# Fitting an antibody to a bacterial DUF4258 protein

The target is a bacterial DUF4258 domain-containing protein, possibly just one domain of it: MEHFYRDVPGLGNVAVSRHAQEQMQKGDISESLFQKVLLSPTGSDIPDGQDVIWREREGIRIVILIDPTPNRGAKLVKTVYRVQQQASAHR

The starting binder is an antibody Fv: VH: EVQLVESGGGVVQPGRSLRLSCAASGFTISSYAMHWVRQAPGKGPEWVAVIRVEGGRTHSADSVKGRFTISRDNSFNTLYLQMNSLGPEDTAVYYCARRGYVLSEDLRITGFQFWGQGTLVTVSS VL: QSVLTQPPSVSGAPGQRVTISCTGSSSNIGGNKDVHWYQQLPGRAPKLLIFDDDERPSGVPDRFSGSKSGTSASLAITGLQTEDEAYYYCQSFDRSINSYVFGGGTKVTVL

Backbone model:
Amino acid sequence: MEHFYRDVPGLGNVAVSRHAQEQMQKGDISESLFQKVLLSPTGSDIPDGQDVIWREREGIRIVILIDPTPNRGAKLVKTVYRVQQQASAHR
Amino acid sequence: EVQLVESGGGVVQPGRSLRLSCAASGFTISSYAMHWVRQAPGKGPEWVAVIRVEGGRTHSADSVKGRFTISRDNSFNTLYLQMNSLGPEDTAVYYCARRGYVLSEDLRITGFQFWGQGTLVTVSS
Amino acid sequence: QSVLTQPPSVSGAPGQRVTISCTGSSSNIGGNKDVHWYQQLPGRAPKLLIFDDDERPSGVPDRFSGSKSGTSASLAITGLQTEDEAYYYCQSFDRSINSYVFGGGTKVTVL
């Protein structure tokens, strides 16, 4: 599985933690689904406080720490998981 | 070796201003998010502010918003906290702090791993 | 009042196990926010003891362990030693106030 991504929209360099990779296996989240969501345009990003954004599509949530790391300035994918389906929300 | 050394604390009257400094060594301050955390006597720590790497963006706790400004001077590798309109509730030891990193193939970001010794600010009439 | 609630004190004899609770809410611990723990000796800065709920930094003995469930976290100290007498703080992030938050602290007394 690819662990390092360059030129990710809105994020630049992005590294995927081992924990996130383990959570993808546990949640049966394919690399192709992860990449589709990670590389999405930035208009749907959801701030989760000042330290985290969620990139969420296709029933998965990618949790990204916004502070760059010493690893070539990459932002870290902390975890990835499936979100519960809900009836249509009007918010 | 990462070191953080705070200075500028002292006794001030309510309503006055004070600027704290935090000299960093062993790392480049502009490459990391930097924090101020304070601790009133007999109390738990209270996070005060952060200056982030990207764009130098800042955030502050509601208790100090509009009164305190975090900043840095990269040429002196120094973090600052400008504190205006000080009141008795601001009496505390002020620490600068930085998160740690687990180096290896599984990069991780820790909690506040590096702290200075702190500088005491007393707001007293 | 602290966003994260800890008991003011716990005690144990040398060699015993003590636990320290840290109770938060859905806006912090219960919202998948990491919990970190710090040890503070008198007159000293806090020292990182546990990060990311249950990880130990290099140099922290394995008799310290952390866990998280629901809206609460716990620090356990086994094989309690006299040098463990200190204050212990939990810390997380709260999305509703957009701030890092600490517990009020727990004094561990070794009998």

The site includes a loop running from D48 to D51, another from I66 to N71, strand residues such as L65, L76 and K78, and the helical R18. Binder residues carry H: for the heavy chain or L: for the light, and are numbered sequentially along each chain rather than by an antibody convention. Residues without a prefix belong to the target.

All structures and outcomes here come from a structural model, so they are plausible predictions that no experiment has checked. Each design is built on, and compared with, the best design so far.

## CDR-H3 and its light-chain neighbours

Problem: What does H:R108->M/H:I109->V/L:Y100->R, spanning CDR-H3 and CDR-L3, do to the starting design?

Solution: It is expected to help, and all three replacements are kept. L:Y100 only grazed Q50 and D51, whereas arginine hydrogen-bonds to Q50 and forms a salt bridge with D51. H:108 trades a faint touch on L76 for packing against L65, while the smaller H:V109 gives up L65 and T69. The pose shifts, and H:R99 also pairs with D51. Positive charge around that aspartate is a plausible reason, though no replacement is tested alone.

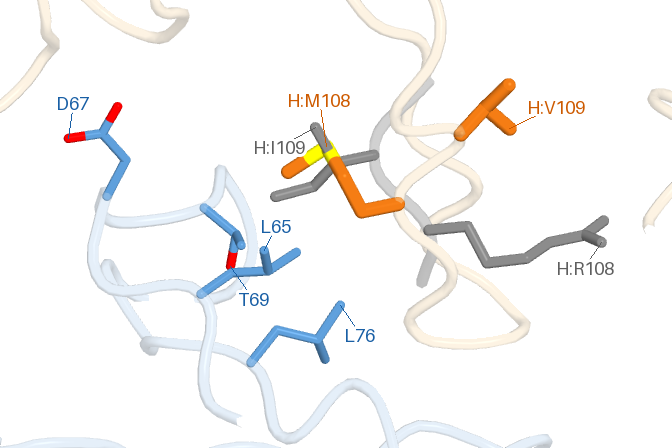
H:I109->V and H:R108->M with target L65, D67, T69 and L76; old side chains are gray, new ones orange and target residues blue. The close-ups each come from a single predicted structure, whose polar contacts are dashed; the text goes by what most predictions agree on, which may be fewer bonds.

Problem: How does H:R99->N/H:D106->S/L:D52->W fare in CDR-H3 and CDR-L2?

Solution: The model expects it to hurt badly. Neutral asparagine loses the salt bridge to D51, and H:106 exchanges a hydrogen bond to N71 for a brush with S17. L:W52 lies against H19 and K78 but cannot pair with the lysine's charge as aspartate did. The added packing apparently falls short of replacing these polar contacts.

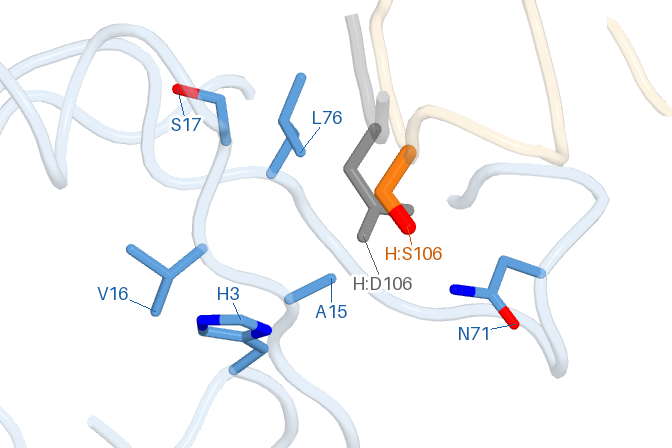
H:D106->S with target H3, A15, V16, S17, N71 and L76.

## Around the target's D48 and I66 loops

Problem: What follows from H:R52->D/L:F93->L, in CDR-H2 and CDR-L3?

Solution: This pair is expected to hurt severely, and the model cannot place the binder reliably. H:R52 had linked both loops, hydrogen-bonding to the Q50 backbone, resting on I66 and pairing with D67. L:F93 had covered G49 and Q50. Aspartate would probably repel D67, and leucine offers less flat surface than a ring.

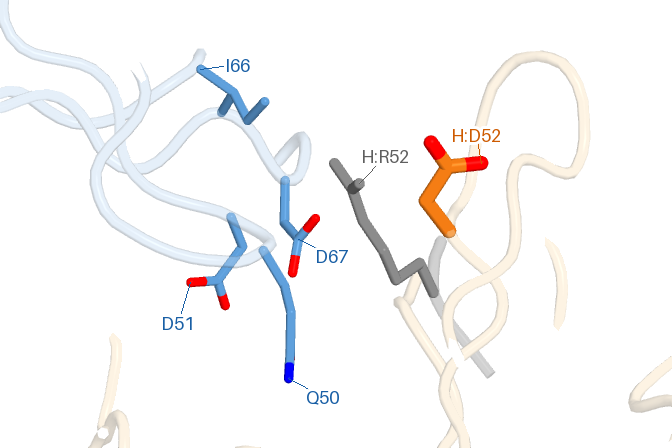
H:R52->D with target Q50, D51, I66 and D67.

Problem: And H:Y32->N/L:R95->F, in CDR-H1 and CDR-L3?

Solution: Expect it to hurt a great deal, with no dependable pose emerging. The tyrosine had packed against P70, a common pairing of aromatic ring and proline, and the arginine had formed a salt bridge with D48. Neither new side chain has the chemistry for the same job.

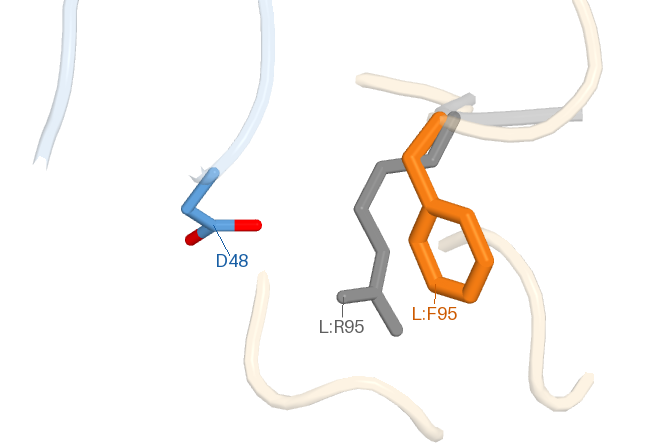
L:R95->F with target D48, the variant laid onto the earlier design's pose.

Problem: What happens with H:Y101->G/H:E105->Y, both in CDR-H3?

Solution: The change is predicted to hurt heavily. Glycine leaves nothing where H:Y101 lay against T69 and P70. H:105 surrenders its salt bridge to R18, instead packing on target H3 and making a backbone hydrogen bond to N71. The H:R52 bridge to D67 also disappears, so the disruption seems to spread beyond the edited loop.

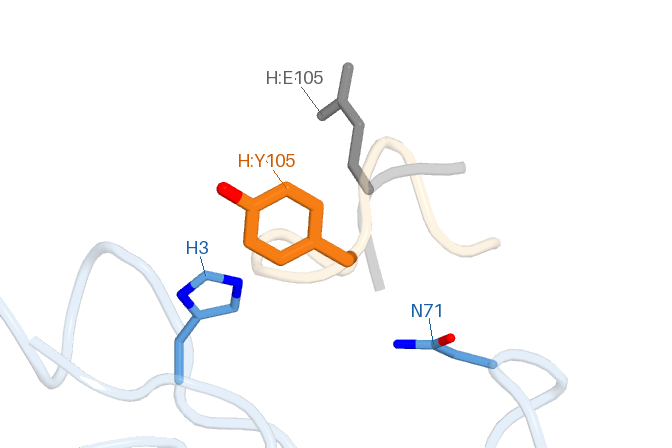
H:E105->Y with target H3 and N71, the old binder laid onto the new pose.

## The surroundings of D51 and K78

Problem: Where does H:R99->K/L:N32->G, in CDR-H3 and CDR-L1, take the design?

Solution: It is expected to help, and becomes the best design so far. Lysine preserves the salt bridge to D51. L:N32 hardly reached D48, and glycine makes no lasting contact, but its neighbours gain salt bridges: L:K33 with D48 and L:D34 with K78. Glycine's flexibility may let that loop settle, although the lysine could contribute too. The H:E105 bridge to R18 and a backbone hydrogen bond from L:K33 to K78 are lost.

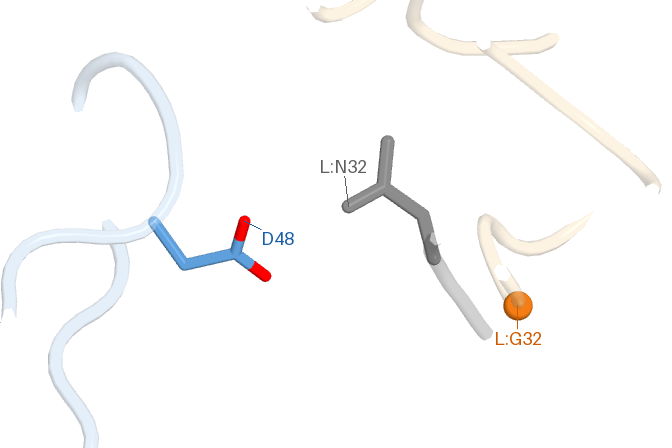
L:N32->G with target D48.

Problem: What is the effect of H:E54->D/L:D34->L, in CDR-H2 and CDR-L1?

Solution: These replacements are expected to hurt. H:E54 packed on P68 and paired with K75, while the shorter aspartate ends up near the similarly charged D67. Leucine at L:34 drops the bridge to K78 and merely skims K78 and H90. Even a replacement that preserves charge can put it in a less suitable place.

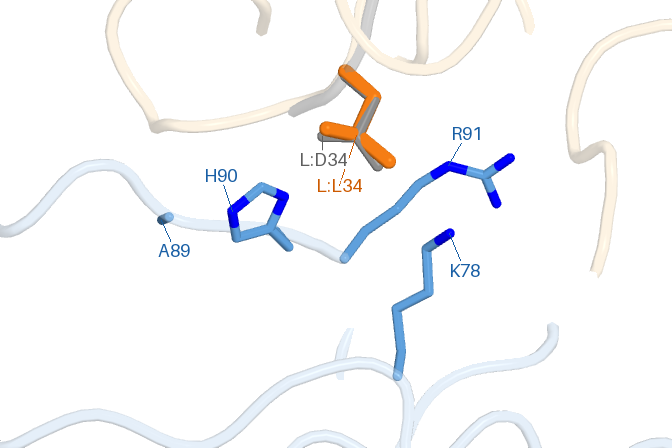
L:D34->L with target K78, A89, H90 and R91.

Problem: How does CDR-H3 respond to H:K99->M/H:M108->G?

Solution: The prediction is that it hurts considerably. Methionine resembles lysine in length but lacks its charge, so the D51 bridge gives way to a faint touch on L65. Glycine at H:108 loses the packing on L65 and scarcely meets S17 and L76. Elsewhere, L:E55 approaches the like charge of E22. Lost charge pairing and lost hydrophobic cover could both matter.

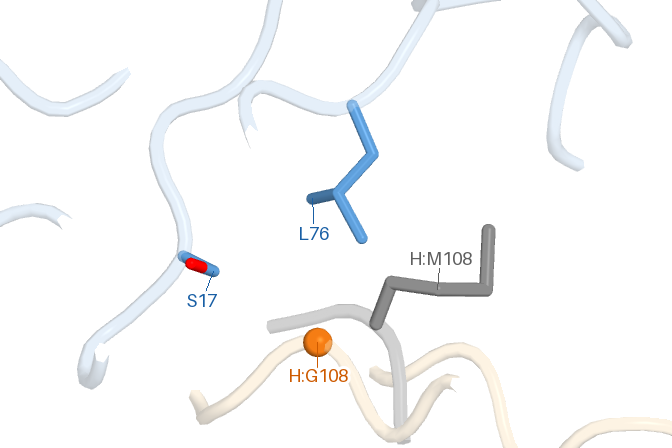
H:M108->G with target S17 and L76, the old binder laid onto the new pose.

## CDR-H1, CDR-H2 and the light-chain loops

Problem: What comes of H:E54->K/L:F93->T?

Solution: It should hurt substantially, according to the model. Lysine at H:54 cannot pair with K75 and loses P68 as well, while threonine no longer reaches G49 and Q50. L:E55 gains a bridge to R91, evidently without compensating. Both designs that shrink L:F93 fare poorly, which suggests the ring matters, but each also changes CDR-H2.

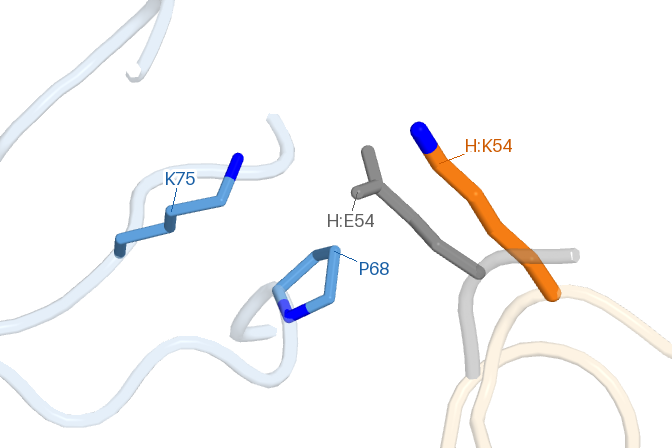
H:E54->K with target P68 and K75.

Problem: What about larger side chains in CDR-H1 and CDR-L2, with H:A33->R/L:D52->Y?

Solution: They are expected to hurt a lot. Alanine barely met D67, whereas arginine presses against L65 and D67. H:R52 leaves I66 and D67 and pairs with D51, perhaps crowded out, and framework residue H:W47 loses Q50. L:Y52 packs on H19 but, like tryptophan earlier, forfeits the K78 salt bridge.

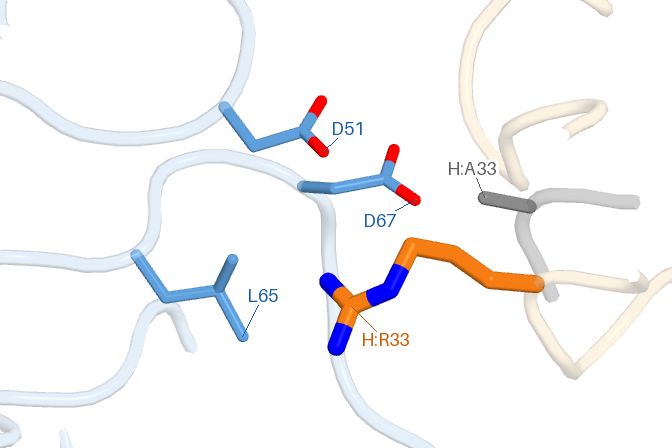
H:A33->R with target D51, L65 and D67.

Problem: How does H:K99->A/L:S99->K, in CDR-H3 and CDR-L3, compare?

Solution: It is predicted to hurt sharply, and the binder's placement becomes uncertain. Alanine removes the charge that paired with D51. L:S99 had only brushed Q50, and a lysine there does not appear to stand in for the missing one. Every design with a neutral H:99 has done poorly, though always alongside other replacements.

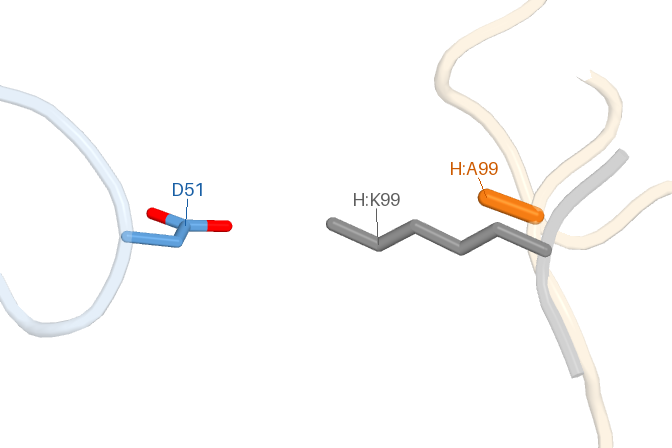
H:K99->A with target D51.

## Along CDR-H3 and CDR-L2

Problem: What do the CDR-H3 replacements H:S104->G/H:Q113->A do?

Solution: They are expected to help, and both carry forward. Neither position holds a steady contact with the target, before or after. Nearby, H:D106 leaves N71 to pack against R18 and hydrogen-bond to its backbone, and H:L107 gains T69. H:V53 and H:E54 lose their packing on D67 and P68, respectively. The benefit is presumably indirect, perhaps through the shape of the loop.

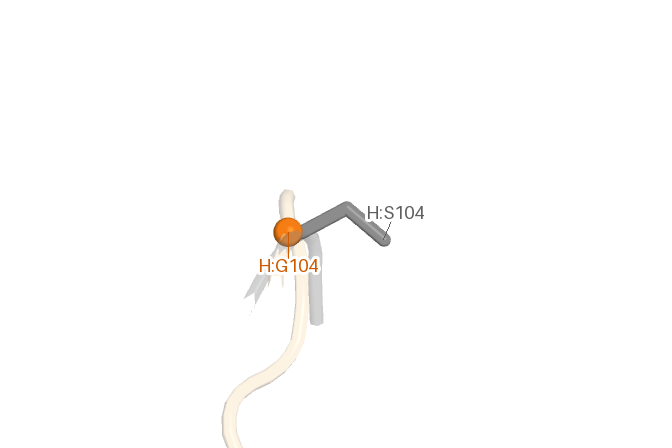
H:S104->G, with no target residue near enough to be drawn.

Problem: What results from H:Y101->W/H:L107->M, in the same loop?

Solution: The model expects this to hurt. Tryptophan packs on T69 and P70 just as tyrosine did, but methionine loses leucine's contacts with T69, N71 and L76. That makes H:107 the likelier cause, with branched leucine perhaps fitting this patch better than a flexible chain.

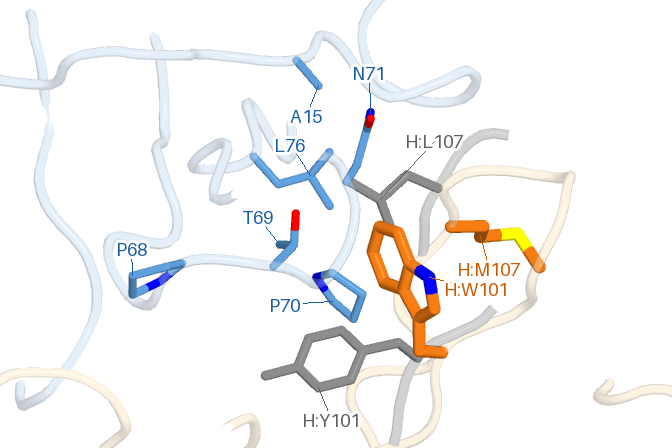
H:L107->M and H:Y101->W with target A15, P68, T69, P70, N71 and L76.

Problem: How does the light chain take L:D53->N/L:S99->F?

Solution: This design is expected to hurt markedly. Asparagine keeps aspartate's shape but loses its charge, and with it the bridge to R91. Phenylalanine finds no stable contact where serine grazed Q50. H:W47 also loses Q50 and H:R52 loses I66, hinting that the bulky ring disturbs its surroundings.

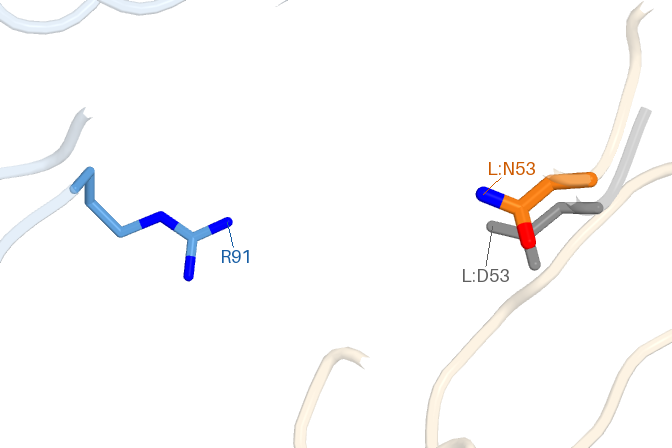
L:D53->N with target R91.

## Arginines in CDR-H2 and CDR-L3

Problem: What happens under H:R52->L/L:R100->Y?

Solution: Expect it to hurt greatly. Leucine packs on Q50 and D67 but loses arginine's backbone hydrogen bond, its I66 contact and its D67 salt bridge. Tyrosine, the original residue at L:100, packs on G49 and hydrogen-bonds to D51, replacing a salt bridge there and a hydrogen bond to Q50. H:E54 also sits close to D67's like charge. Contact persists, but this acidic surface seems to need the positive partners.

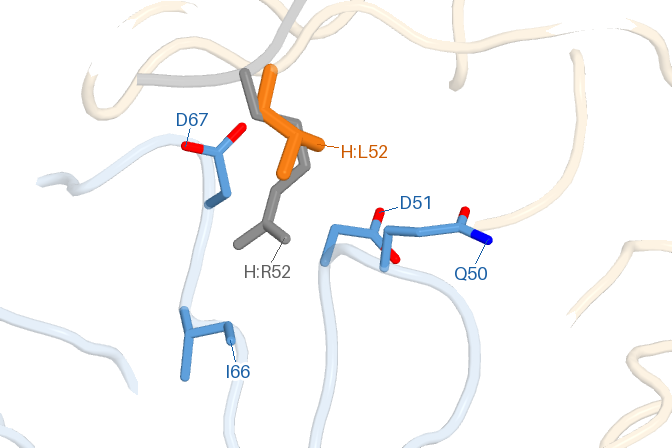
H:R52->L with target Q50, D51, I66 and D67.

Problem: And with H:Y32->R/L:R95->E?

Solution: The pair is predicted to hurt badly. Arginine at H:32 still packs on P70, but glutamate at L:95 loses the D48 bridge and only glances off W54, and the pose shifts. Reversing the charge opposite D48 is the more obvious suspect.

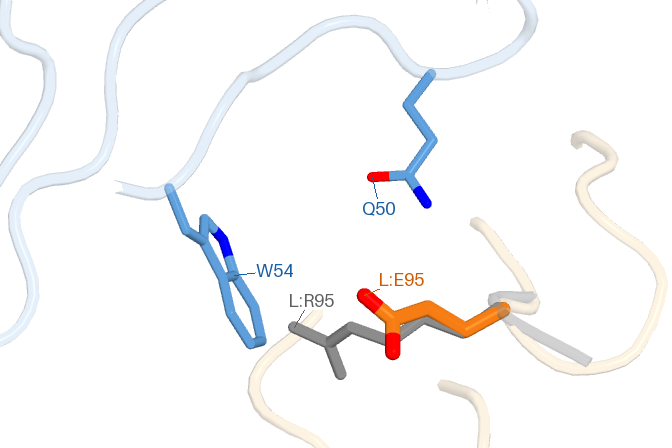
L:R95->E with target Q50 and W54, the old binder laid onto the new pose.

## The L76 patch and CDR-L2

Problem: What does the conservative pair H:M108->I/L:D53->E do?

Solution: It is expected to hurt by a wide margin. The edited positions themselves look fine: isoleucine packs on L76, which methionine now barely reaches, and glutamate keeps the R91 bridge while adding packing. However, H:L107 loses T69 and L76, and H:D106 loses its hydrogen bond to R18. Isoleucine may displace its neighbours, though the contacts do not fully explain so large a drop.

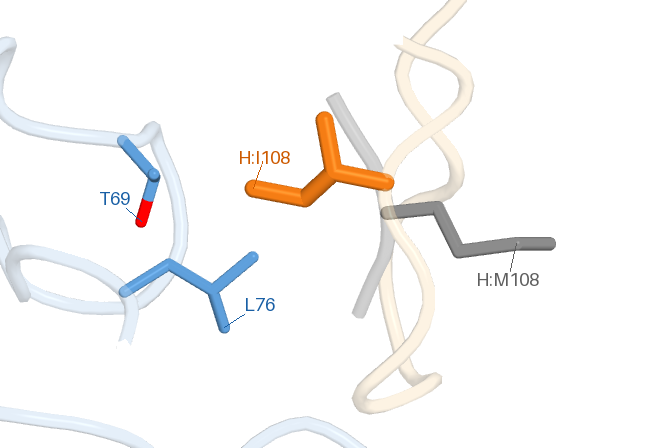
H:M108->I with target T69 and L76.

Problem: How does H:L107->P/L:D54->F turn out?

Solution: The model expects it to hurt severely. Proline loses leucine's contacts with T69, N71 and L76, while L:54 has no steady target contact in either form. The pose moves, H:Y101 loses T69 and H:V109 loses L65. Proline's rigid backbone may reshape CDR-H3, on top of removing the leucine.

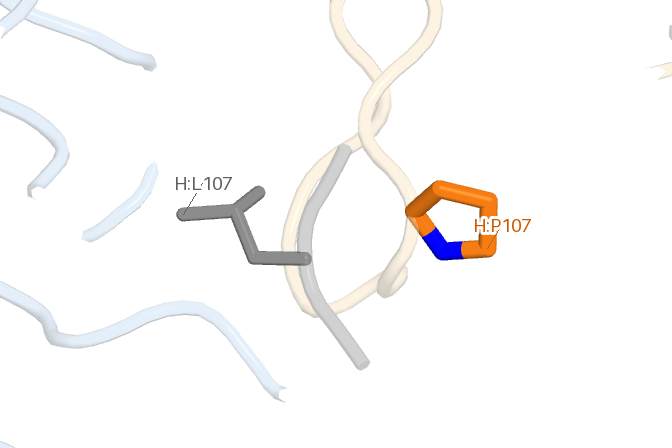
H:L107->P, the old binder laid onto the new pose, with no target residue near enough to be drawn.

## What this target wants

The best design overall carries H:R99->K/H:S104->G/H:R108->M/H:I109->V/H:Q113->A/L:N32->G/L:Y100->R. It is predicted to be far better than the start, and its interface is modelled with confidence.

Its sequence is: VH: EVQLVESGGGVVQPGRSLRLSCAASGFTISSYAMHWVRQAPGKGPEWVAVIRVEGGRTHSADSVKGRFTISRDNSFNTLYLQMNSLGPEDTAVYYCARKGYVLGEDLMVTGFAFWGQGTLVTVSS VL: QSVLTQPPSVSGAPGQRVTISCTGSSSNIGGGKDVHWYQQLPGRAPKLLIFDDDERPSGVPDRFSGSKSGTSASLAITGLQTEDEAYYYCQSFDRSINSRVFGGGTKVTVL

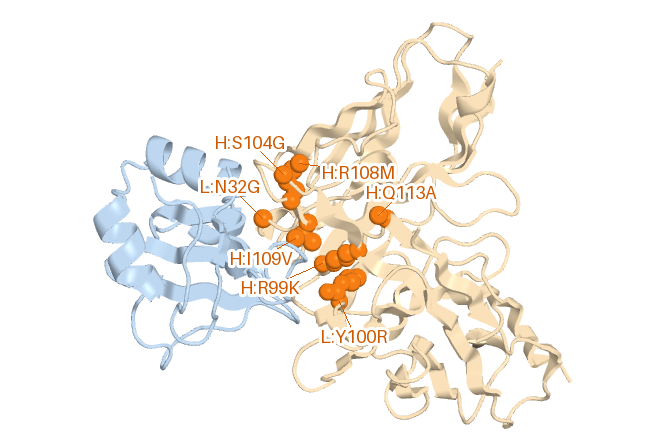
The whole final complex, with the target pale blue, the binder pale orange and side chains that differ from the start as orange spheres.

Because replacements always come in groups, the advice for any single position is an inference. The predictions favor positive side chains facing the target's aspartates: H:K99 and L:R100 at D51, H:R52 at D67, and L:K33 and L:R95 at D48. They favor the reverse across from the basic residues, with L:D34 and L:D52 at K78 and L:D53 at R91.

For packing, they favor aromatic rings at L:93 over G49 and Q50, and at H:32 and H:101 against P70. Leucine at H:107 suits the patch formed by T69, N71 and L76, with methionine beside it at H:108. Glycines at H:104 and L:32 accompany improvements, possibly by letting their neighbours settle.

The predictions argue against neutralizing or reversing the paired charges, stripping those rings, adding bulk at H:33 or L:99, and gaining a local contact at the expense of H:R52 or H:L107.